The target was a DUF7660 domain-containing protein from Bacillota, or one domain of it: MKNEDLFELVNKVEDEDDFLDFINELSEDRIKSLQKKSSEDWENDTIEDFFERAHEWGVASKEGLRYYEKPQNPWKRCAQILYMGKIYE

The starting binder was an antibody Fv: VH: QVQLVQSGAEVKKPGSSVKVSCKASGGNFRLFAISWVRQAPGQGLEYLGYILAIFLSTNYNEKFKGRVTITADKSTSTAYMELSSLRSEDTAVYYCAREAVTIHAYGNGLDVWGQGTMVTVSS VL: DVVMTQSPLSLPVTLGQPASISCRSSQSLVDSKGDNYLNWFQQRPGQSPRRLIYKASNRSSGVPDRFSGSGSGTDFTLKISRVEAEDVGVYYCMQEFERQATFGQGTKLEIK

A model of the two together, with the target as the first chain:
Amino acid sequence: MKNEDLFELVNKVEDEDDFLDFINELSEDRIKSLQKKSSEDWENDTIEDFFERAHEWGVASKEGLRYYEKPQNPWKRCAQILYMGKIYE
Amino acid sequence: QVQLVQSGAEVKKPGSSVKVSCKASGGNFRLFAISWVRQAPGQGLEYLGYILAIFLSTNYNEKFKGRVTITADKSTSTAYMELSSLRSEDTAVYYCAREAVTIHAYGNGLDVWGQGTMVTVSS
Amino acid sequence: DVVMTQSPLSLPVTLGQPASISCRSSQSLVDSKGDNYLNWFQQRPGQSPRRLIYKASNRSSGVPDRFSGSGSGTDFTLKISRVEAEDVGVYYCMQEFERQATFGQGTKLEIK
């Protein structure tokens, strides 16, 4: 098990360094998933699907959603979009 | 098929706190917004607030300012509602209900409800 | 806060006859795409609420076609074309246009 869960990390992103750490952990999580070492499922199995879903959610949430307030911090917003590339179906 | 199962009934004294759980099965819990709604005996439905599970963002009904706390634990797919400084008028059935936060499900209201948890506040 | 006002609050109906419930909001519930964020719920005695209608007019899966919703903006109606014994309960409208959802007072439907 790496240092922190991706779920916890996305919620803690506040600056560029946090965002870069998040990207690294997202990459490591994918590597573990491909080696069947992670318990956290990826909903999107190709690079194409990952970006398509991140884009779809990013567009759908651009003005916020009923239950989602878009953060003012662009690093956190970007991390959220990338995380949705993993889990948004 | 998504189901929400709540913790059992509680009897509490005034001034104490209660924490009601709502365990989800089916679907992707991270994509849920879990809302809490209560109903006093013989009364209508009253919205308490929600949590968006993926980002842990919350919104609370101002009537309950400072008394309601809503949390979520993704590892157990469980949301919690805690109500503090209980009064006799807080006696009610407390429901959890969800909406999936997806393009397909947005604006579909509270489509899945828990069975309710009776909280009785008496001395 | 968005205030939701239902009428009638008590609705006795003869089996097989139609029923109509009105819901009015204190502000418009329609977005720029024309979607109305108004839902209808049924609560049978002793049970949790059940969603009947979402976005003003869309019937939830498993809801009989004798239930229909209509309206836009501030005025909405739930209709039951032929009331059956199983329809006894309390009906609520709810707006979700705002983050703080609000319910109408409820309409108690009873069989005469």

Binder residues are marked HC (heavy chain) or LC (light chain) and numbered sequentially along each chain, and unmarked residues belong to the target. The site combined a largely hydrophobic helical surface, including Phe7, Trp57, Tyr83, Met84 and Ile87, with a loop spanning Leu65 to Glu69. CDR-H2 lay across both, CDR-H3 reached from the loop to Glu56 and Tyr88, and CDR-L3 met the loop around Arg66. All structures and binding effects described here were computed by prediction, and none was measured in the laboratory.

With HC phenylalanine 55 changed to arginine, affinity was estimated to be lower than that of the starting sequence, which remained the working design. The phenylalanine, in CDR-H2, had rested against Trp57, Tyr68 and Gln80. The variant could not be placed reliably, but a charged group probably suited this aromatic pocket poorly.

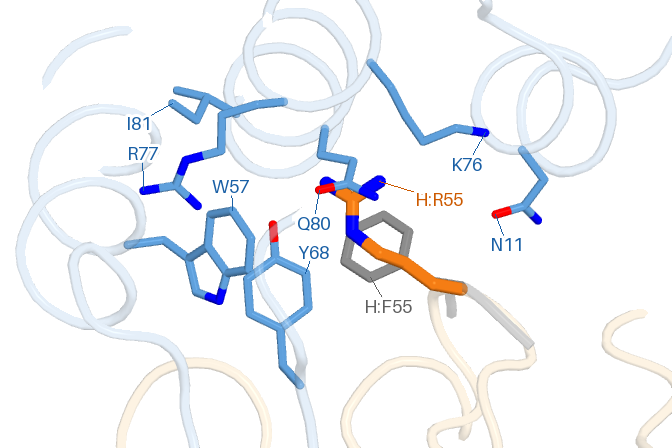
HC phenylalanine 55 to arginine, overlaid on the earlier pose, with the old side chain gray, the new one orange and target residues, including Trp57, Tyr68 and Gln80, blue. Dashes in these pictures mark polar contacts in a single prediction; some don't hold up in repeat predictions, and the text doesn't count them.

HC tyrosine 50 to phenylalanine seemed to leave predicted affinity where it was, and was not kept. Either ring at this CDR-H2 position lay against Tyr67, suggesting that the hydroxyl added little, although HC Tyr106 lost its hydrogen bond to the Arg66 backbone.

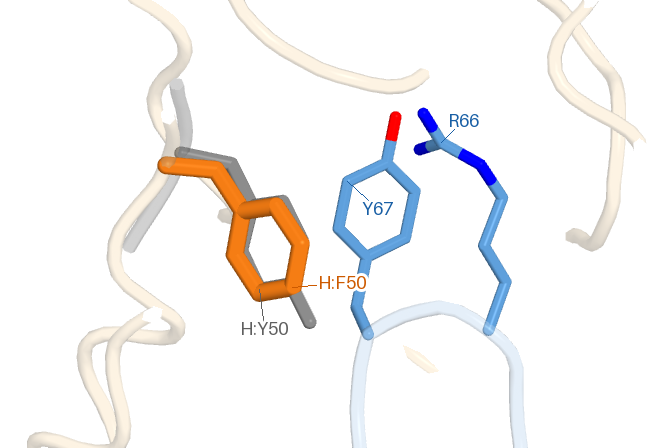
HC tyrosine 50 to phenylalanine, beside Arg66 and Tyr67.

Combining HC isoleucine 54 to asparagine, HC valine 101 to alanine and LC arginine 99 to glutamate gave a modelled interface that was likely worse than the working design's. HC Ile54 had covered Tyr83, Met84 and Ile87, HC Val101 had touched Tyr67, and LC Arg99 had hydrogen-bonded to the backbone of Leu65, Arg66 and Tyr68. No dependable pose emerged, and the loss could not be assigned to any one substitution.

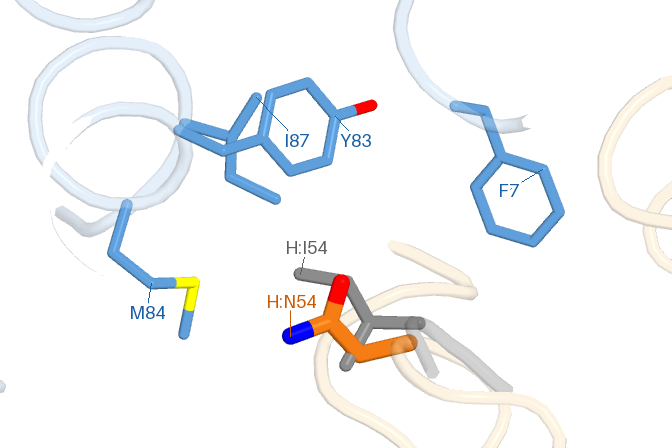
HC isoleucine 54 to asparagine, overlaid on the earlier pose near Tyr83, Met84 and Ile87.

The affinity of the HC isoleucine 103 to threonine variant was estimated to be close to that of the working design, which was retained. In CDR-H3, isoleucine had contacted Glu56, Ala60 and Tyr88. The smaller threonine still touched Ala60 and hydrogen-bonded to Tyr88, so the extra hydrophobic bulk apparently contributed little.

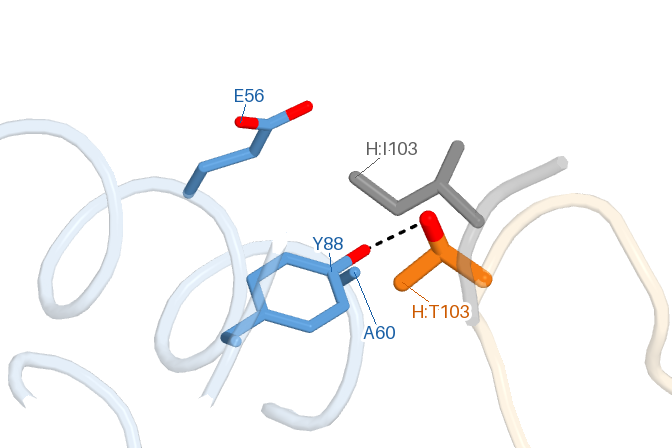
HC isoleucine 103 to threonine, with Glu56, Ala60 and Tyr88.

LC glutamate 98 to aspartate appeared to leave computed affinity unchanged and was not adopted. A backbone hydrogen bond from this CDR-L3 position to Arg66 gave way to marginal contact, implying that neither the bond nor the longer side chain was essential.

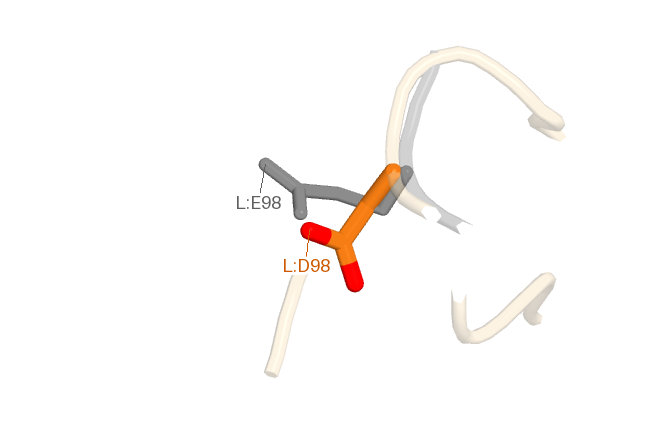
LC glutamate 98 to aspartate, with no target residue near enough to be drawn.

The predicted interface was likely worse when HC phenylalanine 55 to valine, HC tyrosine 106 to methionine and LC arginine 99 to glutamine were made together. These removed the ring beside Trp57 and Tyr68, the ring against Leu65 and Arg66, and the guanidinium that bonded to the loop backbone. Any of these losses could have mattered, and the variant's position was too uncertain to interpret.

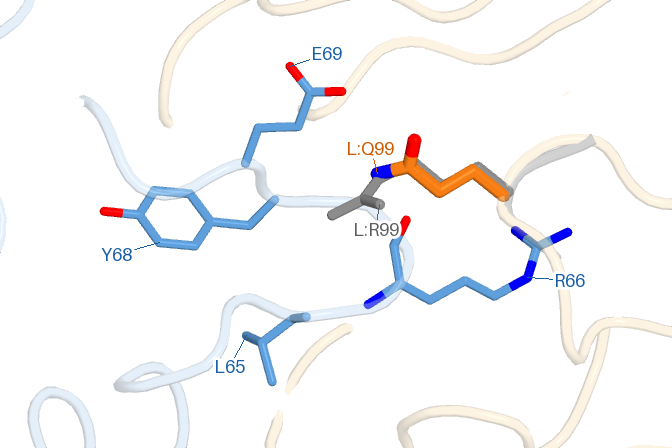
LC arginine 99 to glutamine, overlaid on the earlier pose near Leu65, Arg66, Tyr68 and Glu69.

For HC isoleucine 103 to arginine, affinity was estimated to be far higher, and this variant became the working design. Where isoleucine had merely lain against Glu56, arginine formed a salt bridge with it. It also contacted Arg53, Tyr88 and Glu89 and made a main-chain hydrogen bond with Glu89. Elsewhere, HC Leu31 gained contact with Ile87 and Glu89, and HC Tyr47 bonded to Arg66. Since threonine had been neutral, reach and positive charge probably explained the gain, outweighing repulsion from nearby Arg53.

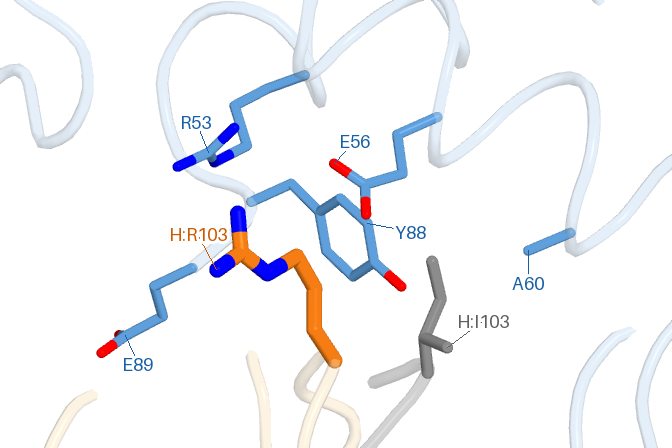
HC isoleucine 103 to arginine, among Arg53, Glu56, Tyr88 and Glu89.

LC arginine 99 to tyrosine seemed to lower predicted affinity. Tyrosine preserved packing and a main-chain bond with Arg66, but lost the side-chain hydrogen bonds to the backbone of Leu65, Arg66 and Tyr68, along with contact to Glu69. The salt bridge from LC Glu96 to Arg66 also disappeared. Arginine's several donors presumably matched the loop's carbonyls better than a single hydroxyl could.

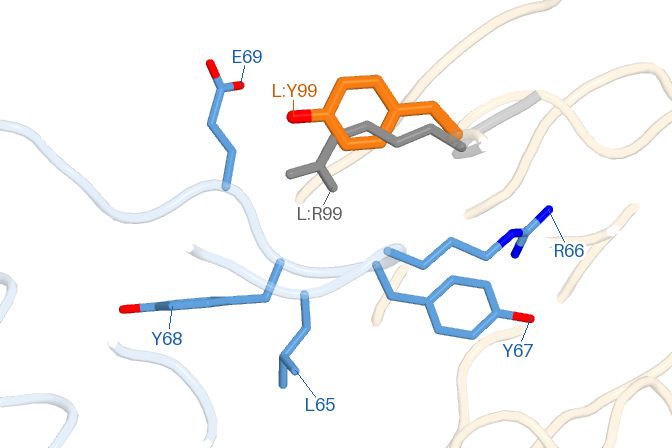
LC arginine 99 to tyrosine, against the loop from Leu65 to Glu69.

With LC glutamate 96 to threonine, the modelled interface was likely on a par with the working design's, and glutamate stayed. Threonine kept the backbone hydrogen bond and packing with Arg66 but could not form the salt bridge. That charge pair thus appeared dispensable, as did a few HC contacts lost with it.

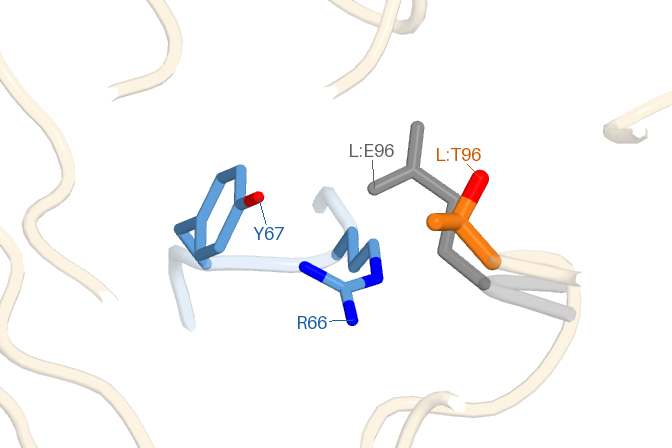
LC glutamate 96 to threonine, beside Arg66 and Tyr67.

The HC leucine 31 to phenylalanine variant had a lower estimated affinity than the working design. Leucine, in CDR-H1, had touched both Ile87 and Glu89, whereas phenylalanine met only Ile87, and HC Tyr106 lost contact with Tyr67. The larger, flat ring may have fitted this part of the site less closely.

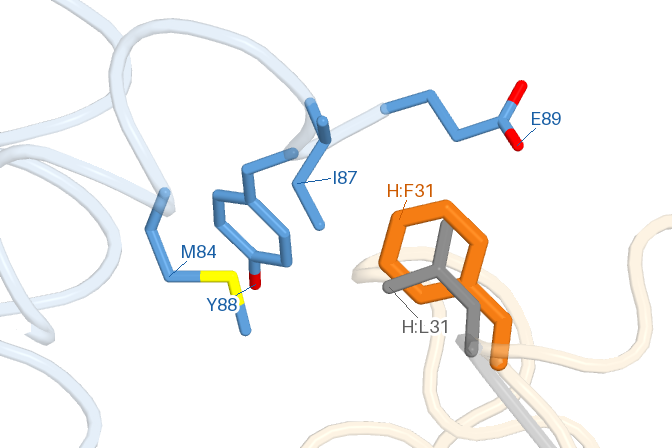
HC leucine 31 to phenylalanine, near Met84, Ile87, Tyr88 and Glu89.

Together, HC isoleucine 54 to valine, HC tyrosine 106 to leucine and LC glutamate 96 to glycine appeared to leave predicted affinity much higher, and all three were carried forward. HC Val54 kept the backbone bond to Asn11 and contact with Tyr83 but gave up Ile87 and Met84, the latter now reached by HC Leu31. HC Leu106 retained only Leu65, LC Gly96 scarcely met Arg66, and LC Arg99 lost its bond to Tyr68. These changes, mostly losses, did not explain the gain, and no single substitution could be credited.

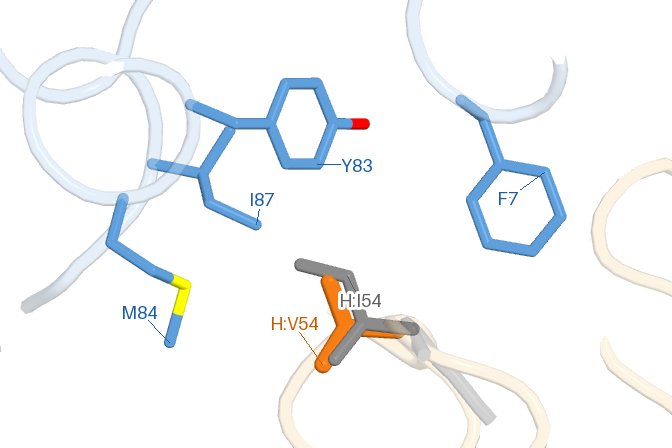
HC isoleucine 54 to valine, with Phe7, Tyr83, Met84 and Ile87.

HC leucine 52 to tyrosine gave a computed interface that was likely far worse than the working design's. Both residues lay against Tyr67 and Tyr68 from CDR-H2, so the contacts offered no explanation. There may have been too little room for a larger ring with a polar tip.

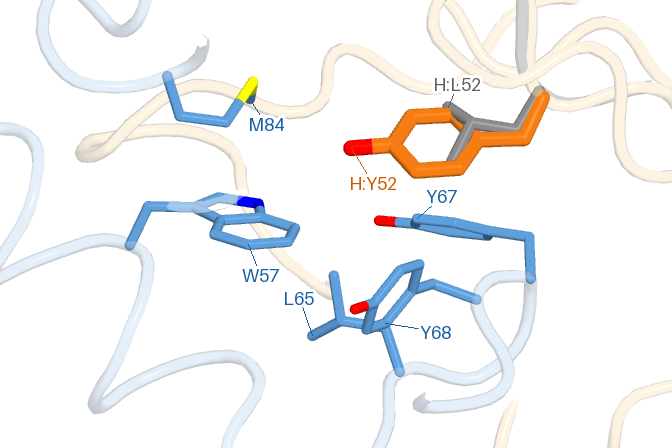
HC leucine 52 to tyrosine, among Trp57, Leu65, Tyr67, Tyr68 and Met84.

Affinity after LC glycine 96 to arginine was estimated to be about the same, and glycine remained. Arginine only grazed Arg66 and Tyr67, much as glycine had grazed Arg66. Nearby changes may have cancelled out: HC Val101, LC Tyr37 and LC Phe97 gained interactions with the target loop, while HC Tyr50, HC Glu99 and HC Leu106 lost some.

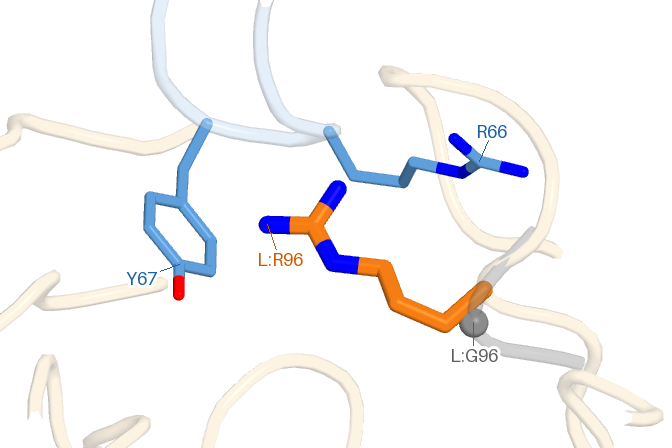
LC glycine 96 to arginine, near Arg66 and Tyr67.

HC serine 57 to methionine seemed to raise predicted affinity and entered the working design. Serine, in CDR-H2, had hardly reached Tyr67, whereas methionine lay against Tyr68 and Glu69. Its long, flexible side chain probably covered loop surface that serine had left exposed.

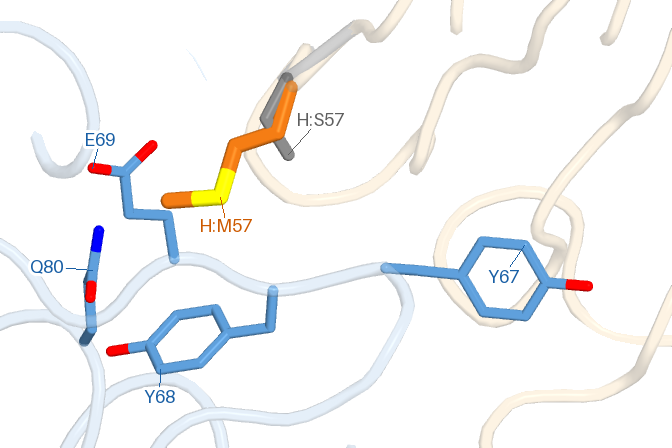
HC serine 57 to methionine, beside Tyr67, Tyr68, Glu69 and Gln80.

For HC leucine 31 to isoleucine, HC phenylalanine 55 to serine and LC arginine 99 to lysine in combination, the modelled interface was likely much worse. HC Ser55 touched only Phe7, leaving the pocket of Val10, Trp57, Tyr68, Gln80 and Met84. HC Ile31 lost Met84, and LC Lys99 traded side-chain contacts with Arg66 for a salt bridge to Glu69. HC Arg30 also disengaged from Phe7, Tyr83 and Ile87. The vacated pocket was a plausible cause, although this variant did not isolate it.

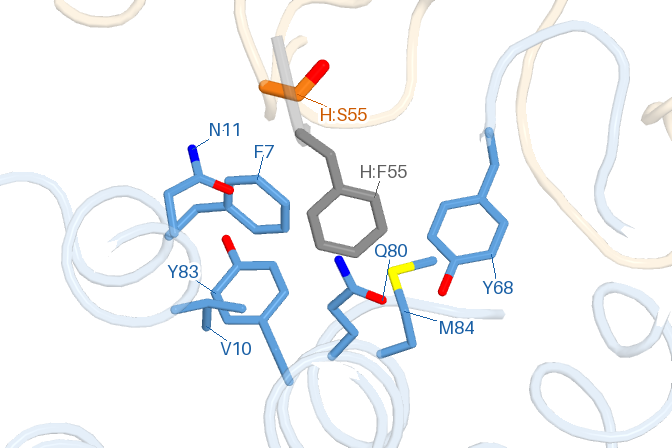
HC phenylalanine 55 to serine, with Phe7, Val10, Tyr68, Gln80 and Met84.

The best design overall carried HC Val54, HC Met57, HC Arg103, HC Leu106 and LC Gly96. Its interface was modelled with confidence, and it was predicted to bind far better than the start.

Its sequence was: VH: QVQLVQSGAEVKKPGSSVKVSCKASGGNFRLFAISWVRQAPGQGLEYLGYILAVFLMTNYNEKFKGRVTITADKSTSTAYMELSSLRSEDTAVYYCAREAVTRHALGNGLDVWGQGTMVTVSS VL: DVVMTQSPLSLPVTLGQPASISCRSSQSLVDSKGDNYLNWFQQRPGQSPRRLIYKASNRSSGVPDRFSGSGSGTDFTLKISRVEAEDVGVYYCMQGFERQATFGQGTKLEIK

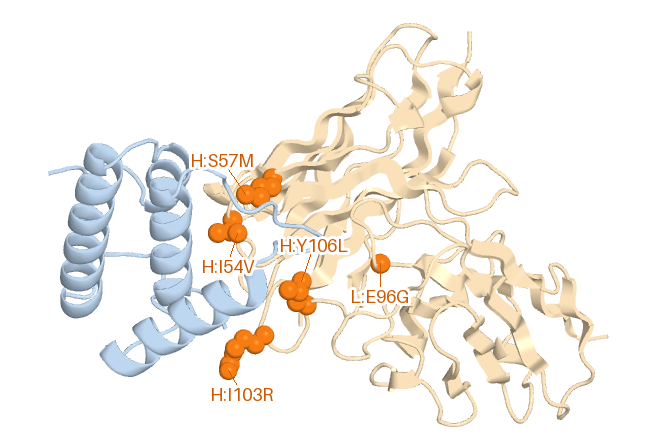
The final complex, with the target pale blue, the binder pale orange and side chains that differ from the start as orange spheres.

Taken together, the predictions favored a binder that covered the hydrophobic helical surface, held the Leu65 to Glu69 loop and paired a long, positive side chain at HC 103 with Glu56. The preferred packing came from phenylalanine at HC 55, between Trp57 and Tyr68, leucines at HC 31 and HC 52, and methionine at HC 57. Arginine was favored at LC 99, apparently for its hydrogen bonds to the loop backbone. Smaller residues at HC 54, HC 106 and LC 96 were favored as a set, although LC 96 alone tolerated very different side chains, and HC 50 and LC 98 accepted conservative substitutions. The predictions argued against aromatic rings at HC 31, HC 52 or LC 99, and against giving up the ring at HC 55, since every variant without it was expected to bind less well.